Engineer: The target is a PqqD family protein from Paracoccaceae: MSKNKFEVPSESIVHEEFDGDLVILNLETGQYFGLNLTASLIWNALMQGASADSLASINGISSTLQSFITRLVDLGLVVETTSPGTQPDPVLKKSLEDASAAPDLEIYDDLSDLILADPIHDVDNAEGWPKMPGQS

The starting design is a 65-residue minibinder: MSVEEMVEILEEKLKKAKTKEELMEIIRELLKVLRLAKDEPEEIKEKVKRAMRKVIKKLRKVMKQ

Backbone model:
Amino acid sequence: MSKNKFEVPSESIVHEEFDGDLVILNLETGQYFGLNLTASLIWNALMQGASADSLASINGISSTLQSFITRLVDLGLVVETTSPGTQPDPVLKKSLEDASAAPDLEIYDDLSDLILADPIHDVDNAEGWPKMPGQS
Amino acid sequence: MSVEEMVEILEEKLKKAKTKEELMEIIRELLKVLRLAKDEPEEIKEKVKRAMRKVIKKLRKVMKQ
């Protein structure tokens, strides 16, 4: 498992937390992701600079952690750095120990369909907003 | 406060927003509203998604400059 910190690859990845659960949006693709509580806690630990290695000993996630982090990397939500990671905050570590579900995330593509589907209809033209339909 | 009222407030903020930072904040607030709308009828969810599309379009214009 990685001993290094992870980071968000660009400002195009936006996240917000509500009641402990995260939603992440990729501004470039329009995809958004719902993270369950366990996944949200792992994300928060990574954003604080915790390494995958430091989280691997936590009961309840030790068998699923590596595949979940690989999934975050494959989705382009985080990248591994070359900087050494740290231990998670003790409060966050306890929250992970108390979590009972495996980490999971759900992918939503329904914004990307409208953003990418048809530039000719009621979306803006090349430069301006608003644009009346005059090109098709 | 209802999901519809939250969207209304954020759309009014969007009309006034001029900077990348203001637009990013509105996106973050809309992500919270999208989560709150999880169990709402599809009509309500679509109102939230439409607002998100408007902010994303405006943000792309600002970042392009």

Where do they meet?

Analyst: Binder helices 2 and 3 lie against target strands carrying V14, F18, V23, L25 and Y32, a loop with L27, and a helical stretch with L111, L114 and I115. The target's acidic E11, E16, D21 and D110 dot the site. Every structure and binding verdict here is a prediction from modeling, not a measurement.

Engineer: Binder E46, in helix 3, has no steady target contact. Could E46->R weaken the interaction?

Analyst: Unlikely; it should stay similar. The pose shifts, but the arginine finds no partner either. The starting design remains the incumbent, our best so far.

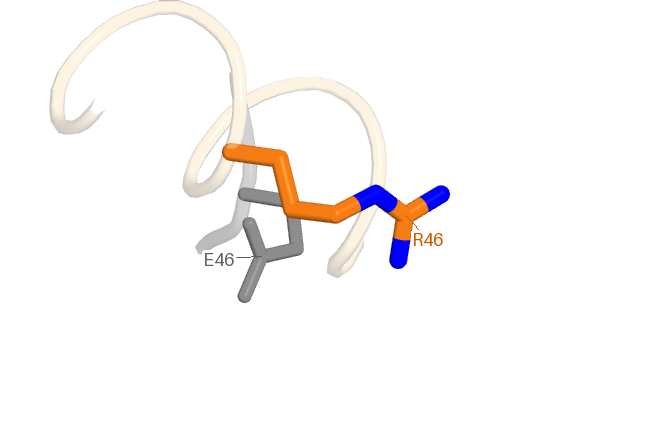
E46->R, with no target residue close enough to draw; close-ups show old side chains gray, new ones orange and target residues blue. Throughout, dashed lines are the polar contacts of just the one model drawn; the text follows the consensus of the predictions, so the two can differ.

Engineer: Binder K64 also lacks a steady contact. Would K64->N make a stronger or weaker candidate?

Analyst: Neither; it seems equivalent. The asparagine stays unengaged, although binder L31 picks up target V14.

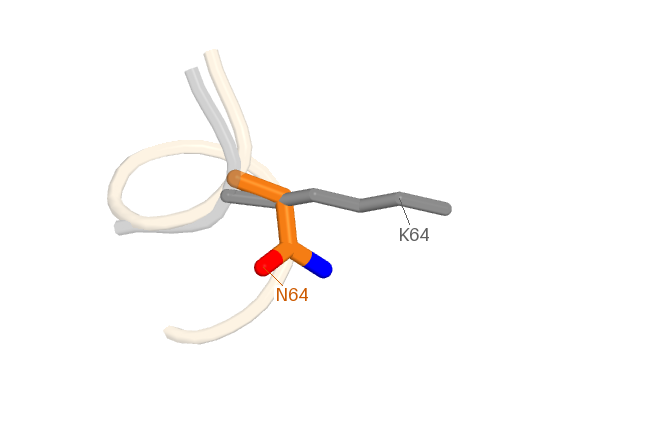
K64->N, with the old binder laid onto the new pose and no target residue close enough to draw.

Engineer: Binder R35, in helix 2, rests on target F18 and forms a salt bridge with D21. Does the R35->I mutant bind more tightly than the incumbent?

Analyst: Yes, it is predicted to. I35 gives up both contacts for target V23. Binder L31 trades target E16 for V23 and Y32, and binder M52 reaches target L25. Closer hydrophobic packing probably outweighs an exposed salt bridge. This mutant becomes the incumbent.

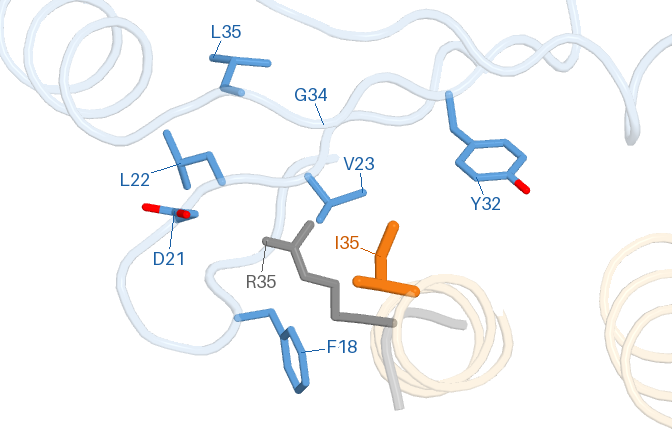
R35->I beside target F18, D21, V23 and Y32.

Engineer: With that isoleucine sitting on target V23, is binding better with I35->Y?

Analyst: No, it is expected to be about the same. The ring covers target F18, V23 and G34, and binder I27 meets target L27, but binder M24 loses target V14. There seems to be room for bulk without reward, so I35 stays.

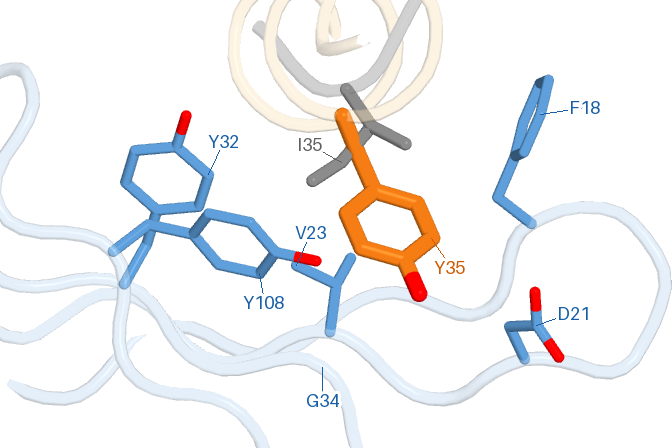
I35->Y beside target F18, V23, Y32 and G34.

Engineer: Binder L34 leans on target Y32. Is binding worse or better with L34->W?

Analyst: Worse, by prediction. The tryptophan hydrogen-bonds to target Y32 and reaches D110 and L111, but the pose shifts. Despite gains elsewhere, binder K49 loses its salt bridge to target D110, and binder M52 leaves target L25. The large ring may displace more useful contacts than it makes.

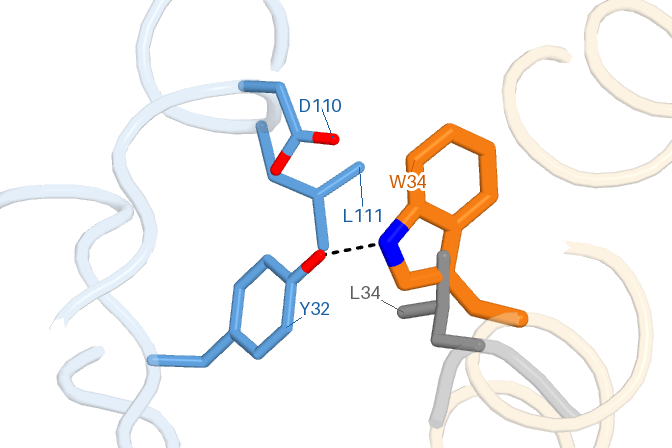
L34->W beside target Y32, D110 and L111.

Engineer: Binder L36 touches target F18. Could L36->Q weaken the interaction?

Analyst: Unlikely; it should stay similar. Glutamine still lies against F18, suggesting this contact needn't be strictly hydrophobic. Binder I56 gains target I115, while binder K32 loses its salt bridge to target E16. The incumbent stands.

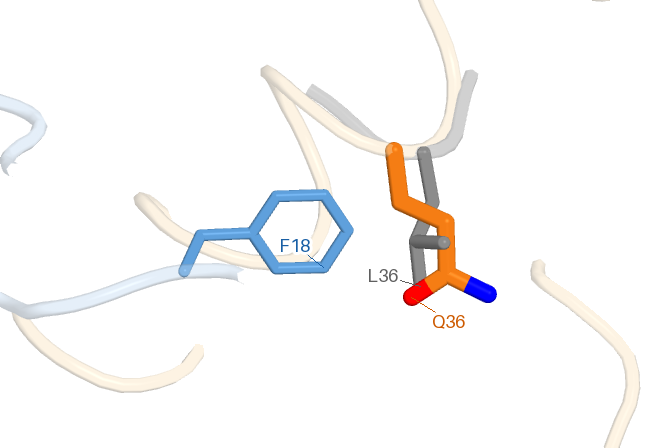
L36->Q beside target F18.

Engineer: Binder L31 nestles against target V23, L25 and Y32. Would L31->D be a stronger or weaker candidate?

Analyst: Far weaker, it seems, and the binder can no longer be placed reliably. Aspartate would presumably bury a charge in a hydrophobic patch, paying to shed its water with nothing to compensate.

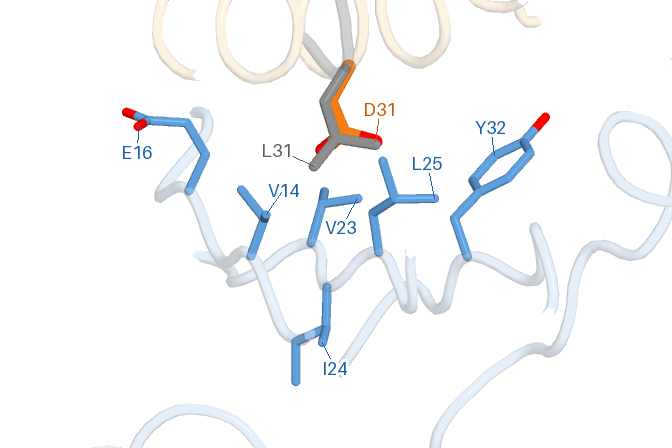
L31->D laid onto the earlier design's pose, near target V14, E16, V23, L25 and Y32.

Engineer: Back to binder K64, which holds no lasting contact. Does the K64->L mutant bind more tightly than the incumbent?

Analyst: No, just as tightly, as modeled. Leucine touches target P130, and binder I35 adds target Y32, but these contacts apparently count for little.

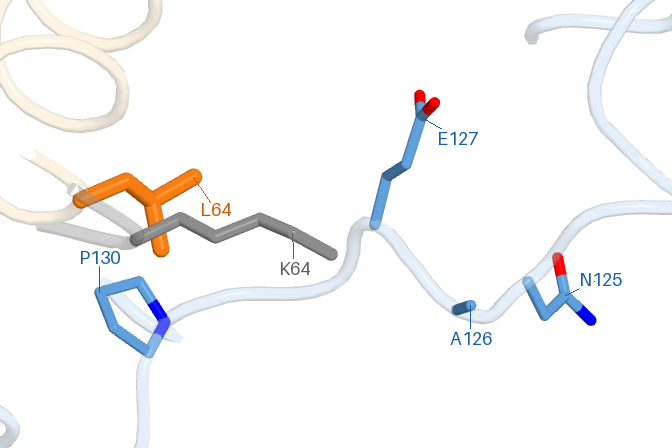
K64->L near target N125, A126, E127 and P130.

Engineer: In the incumbent, binder R60 only grazes target L27 and I115. Does the binder do better with R60->F?

Analyst: No, predicted binding is far worse. The ring settles against target I115 and W129, which doesn't explain so large a drop. In the starting design, the arginine hydrogen-bonds to the backbone of target L27, so a polar tip may matter here.

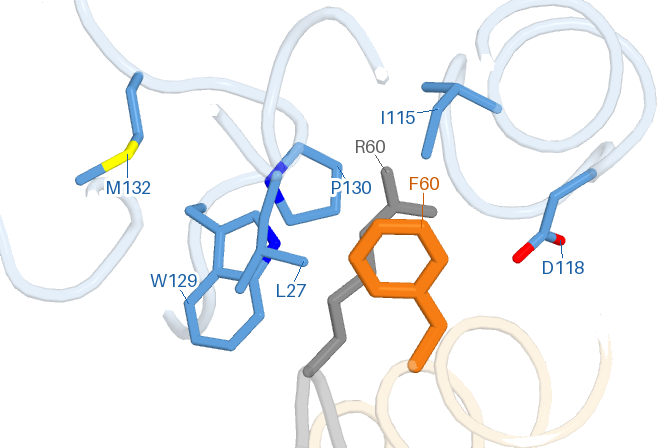
R60->F among target L27, I115, D118 and W129.

Engineer: Is binding worse or better with K64->S, again replacing that free lysine?

Analyst: Neither; it is predicted to be unchanged. Serine has no steady partner, though binder K54 meets target W129. Position 64 looks indifferent to asparagine, leucine and serine alike.

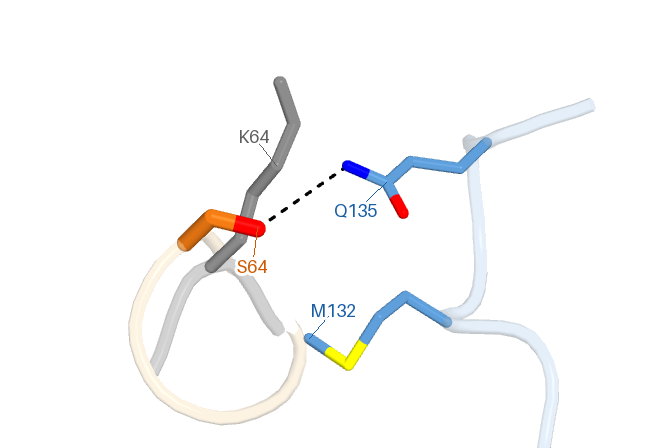
K64->S near target M132 and Q135, with the old binder laid onto the new pose.

Engineer: Binder M24 touches target V14, binder E46 is unengaged, and binder K49 lies against target L111 and D110, pairing with the latter's charge. Could M24->I + E46->M + K49->H weaken the interaction?

Analyst: Yes, it likely does. I24 keeps target V14, M46 stays free, and H49 keeps its neighbors without the salt bridge. The pose shifts, with gains at target E11 and H15, but binder L31 loses target Y32 and binder M52 loses target L25. The missing charge pair is a plausible cause, though the edits can't be separated.

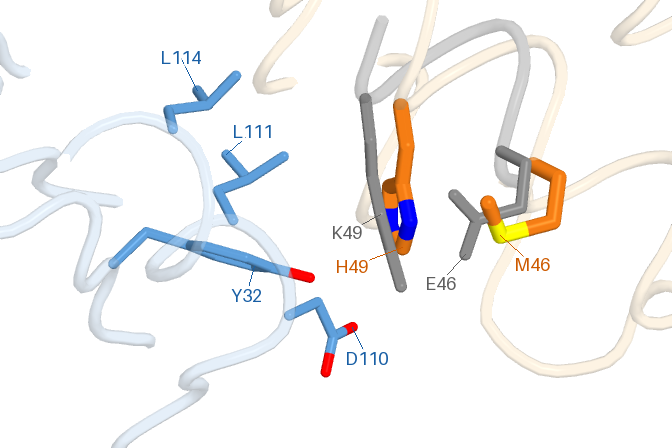
K49->H and E46->M near target Y32, D110, L111 and L114.

Engineer: Binder E46 still has no steady contact, but the incumbent now carries I35. Would E46->R be a stronger or weaker candidate here?

Analyst: Stronger, it seems, and it becomes the incumbent. R46 has no steady contact itself, yet binder I27 gains target L27 and binder I35 gains target Y32. Positive charge may suit this acidic target at a distance, but the same edit was neutral earlier, so the effect appears to depend on context and its cause is uncertain.

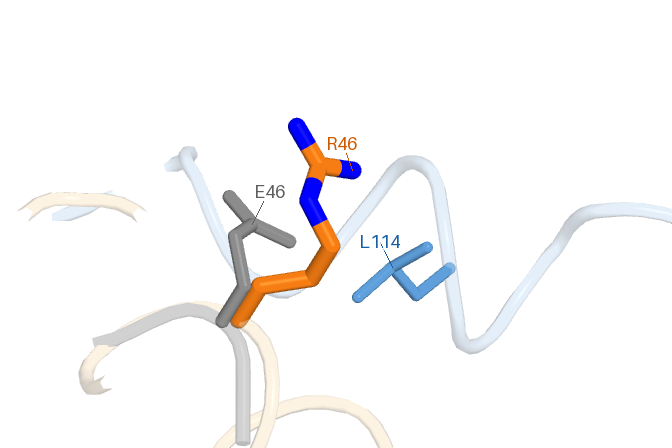
E46->R near target L114.

Engineer: Binder L31 now contacts target V23, I24, L25 and Y32. Binder K32 lies on target F18 and pairs with E16, while binder R53 rests on target L114 and hydrogen-bonds to its backbone. Does L31->Y + K32->F + R53->K bind more tightly than the incumbent?

Analyst: No, far less tightly by prediction, with no trustworthy pose to inspect. Tyrosine may crowd the patch, and phenylalanine cannot form a salt bridge, but no single edit can be blamed.

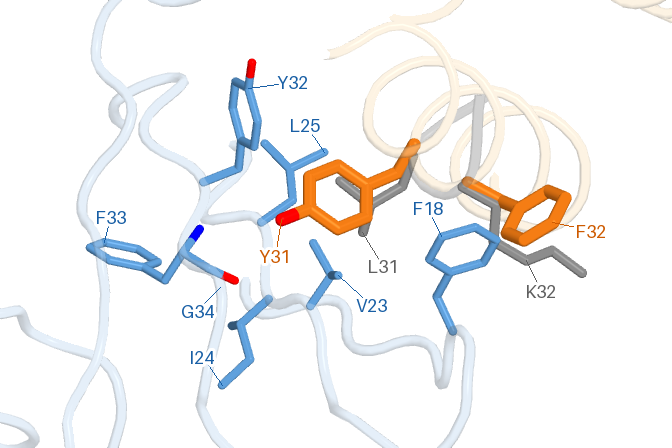
L31->Y and K32->F laid onto the earlier design's pose, near target F18, V23, L25 and Y32.

Engineer: Binder I56 sits against target L27 and I115. Is binding better with I56->T?

Analyst: No, it should be about the same. Threonine keeps target L27 but lets go of I115. Binder K49 loses target L114, and binder R60 loses its hydrogen bond to target L27, so that bond alone seems dispensable. A smaller branched side chain apparently suffices, though I56 stays.

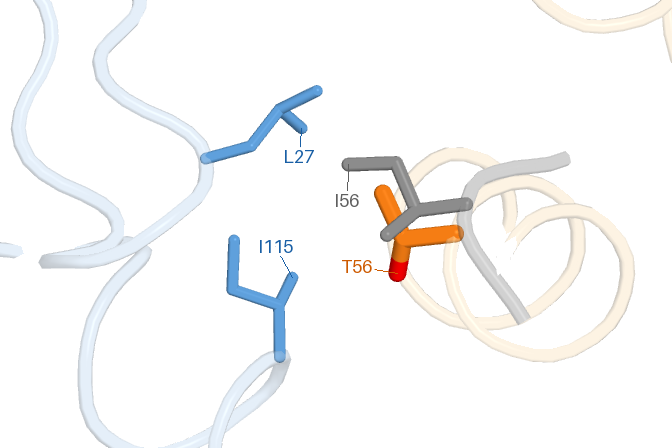
I56->T beside target L27 and I115.

Engineer: Binder K57 has no lasting target contact. Is binding worse or better with K57->N?

Analyst: Neither, as computed. Asparagine just brushes target P119, while binder I27 loses target L27 and binder R60 loses its hydrogen bond there, at no evident cost. The incumbent holds.

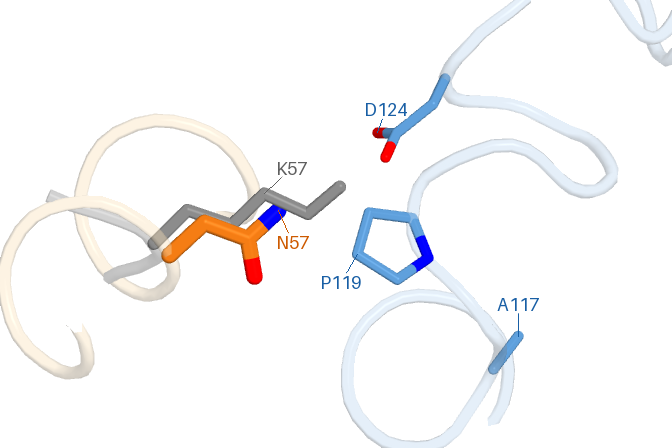
K57->N near target A117, P119 and D124.

Engineer: Binder R28 lies across target V14 and E16. Binder K32 still touches target F18 and pairs with E16, and binder R53 holds target L114. Could R28->K + K32->I + R53->M weaken the interaction?

Analyst: Yes, it likely weakens it. Each replacement keeps the same neighbors, but the salt bridge to target E16 and the backbone hydrogen bond to L114 disappear. Binder L59 gains target L27 as binder I27 loses it, and binder K49 leaves target L114. The lost polar interactions may be responsible, though none is isolated.

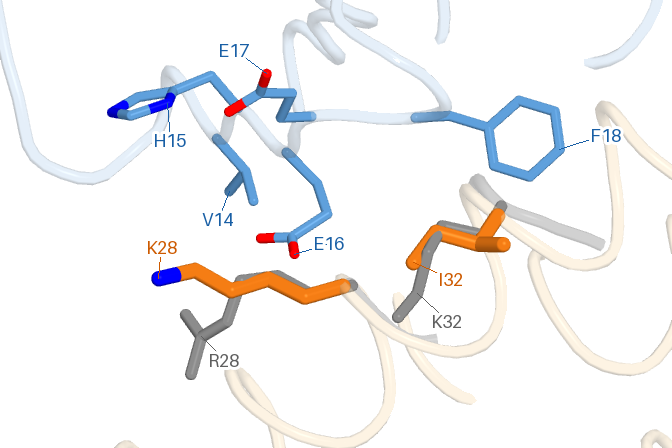
K32->I and R28->K beside target V14, H15, E16 and F18.

Engineer: Binder K49 contacts target L111 and L114 and forms that salt bridge with D110. Would K49->E be a stronger or weaker candidate?

Analyst: Weaker, it seems. Glutamate still touches target D110 and L111, but now brings two negative charges together. Attraction probably turns to repulsion, which fits the decline in the mutant carrying H49, another that lacks the bridge.

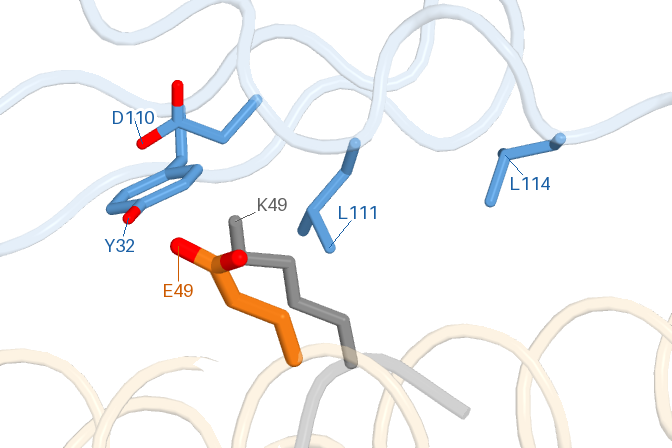
K49->E beside target Y32, D110, L111 and L114.

Engineer: Binder L31 sits on target V23, I24, L25 and Y32, binder R53 hydrogen-bonds to target L114, and binder K61 has no steady contact. Does L31->M + R53->A + K61->R bind more tightly than the incumbent?

Analyst: Yes, more tightly, as modeled, so it takes over. The pose shifts, and M31 leaves target Y32 to span V14, H15, E16, V23, I24 and L25. A53 only skims target L111, L114 and I115, and R61 stays free. Binder R28 gains a salt bridge to target E16 and a hydrogen bond to the H15 backbone, while binder I35 trades target Y32 for E17. Flexible methionine may fit the strands better, but the credit belongs to the edits together. Evidently R53 isn't essential.

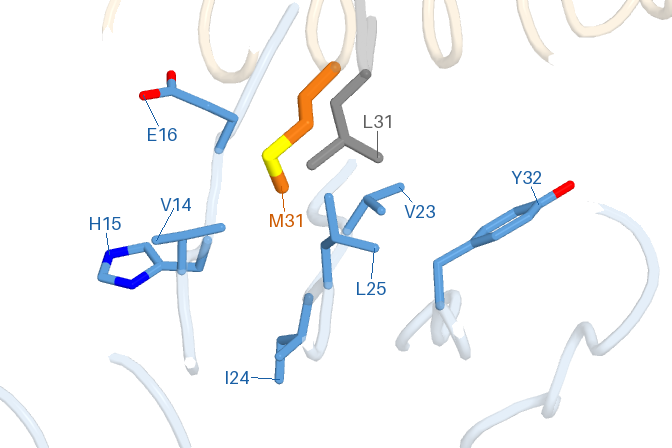
L31->M against target V14, H15, E16, V23, I24, L25 and Y32.

Engineer: Which design comes out best overall?

Analyst: That last mutant, carrying L31->M + R35->I + E46->R + R53->A + K61->R. Its interface is modeled with confidence, and it is predicted to bind far better than the start: MSVEEMVEILEEKLKKAKTKEELMEIIRELMKVLILAKDEPEEIKRKVKRAMAKVIKKLRRVMKQ

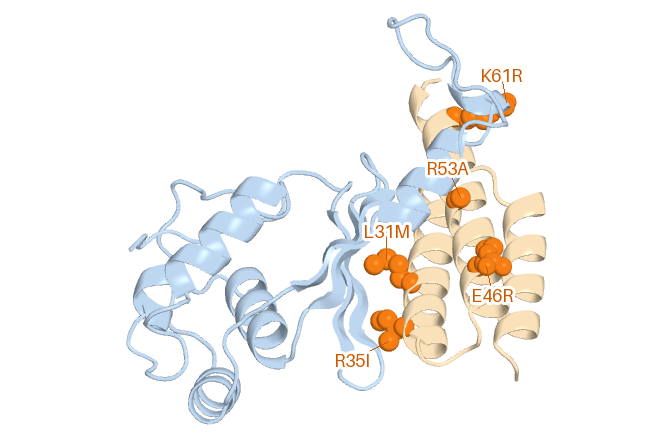
The final complex, with the target pale blue, the binder pale orange and side chains that differ from the start as orange spheres.

Engineer: So what does this target want from a binder?

Analyst: The predictions favor a hydrophobic center on the target's strands: methionine or leucine at binder position 31, isoleucine or tyrosine at 35 over target V23, and leucine at 34 against target Y32. Binder M52 covers target L25 and L111, while binder M24, I27, I56 and L59 gather around target L27.

Around that center they favor positive side chains, with binder K20 facing target E11, R28 and K32 facing E16, K38 facing D21, and K49 facing D110. Only the last pairing is probed by a lone edit that reverses the charge. They also favor keeping binder R60, which ends up hydrogen-bonded to the backbone of target L27 and E28, and R46 helps once I35 is present.

Binder positions 36, 56, 57 and 64 look tolerant of the edits tried. The predictions argue against an acid at 31 or 49, tryptophan at 34 and phenylalanine at 60, and, less certainly, against tyrosine at 31 or losing the charge at 32.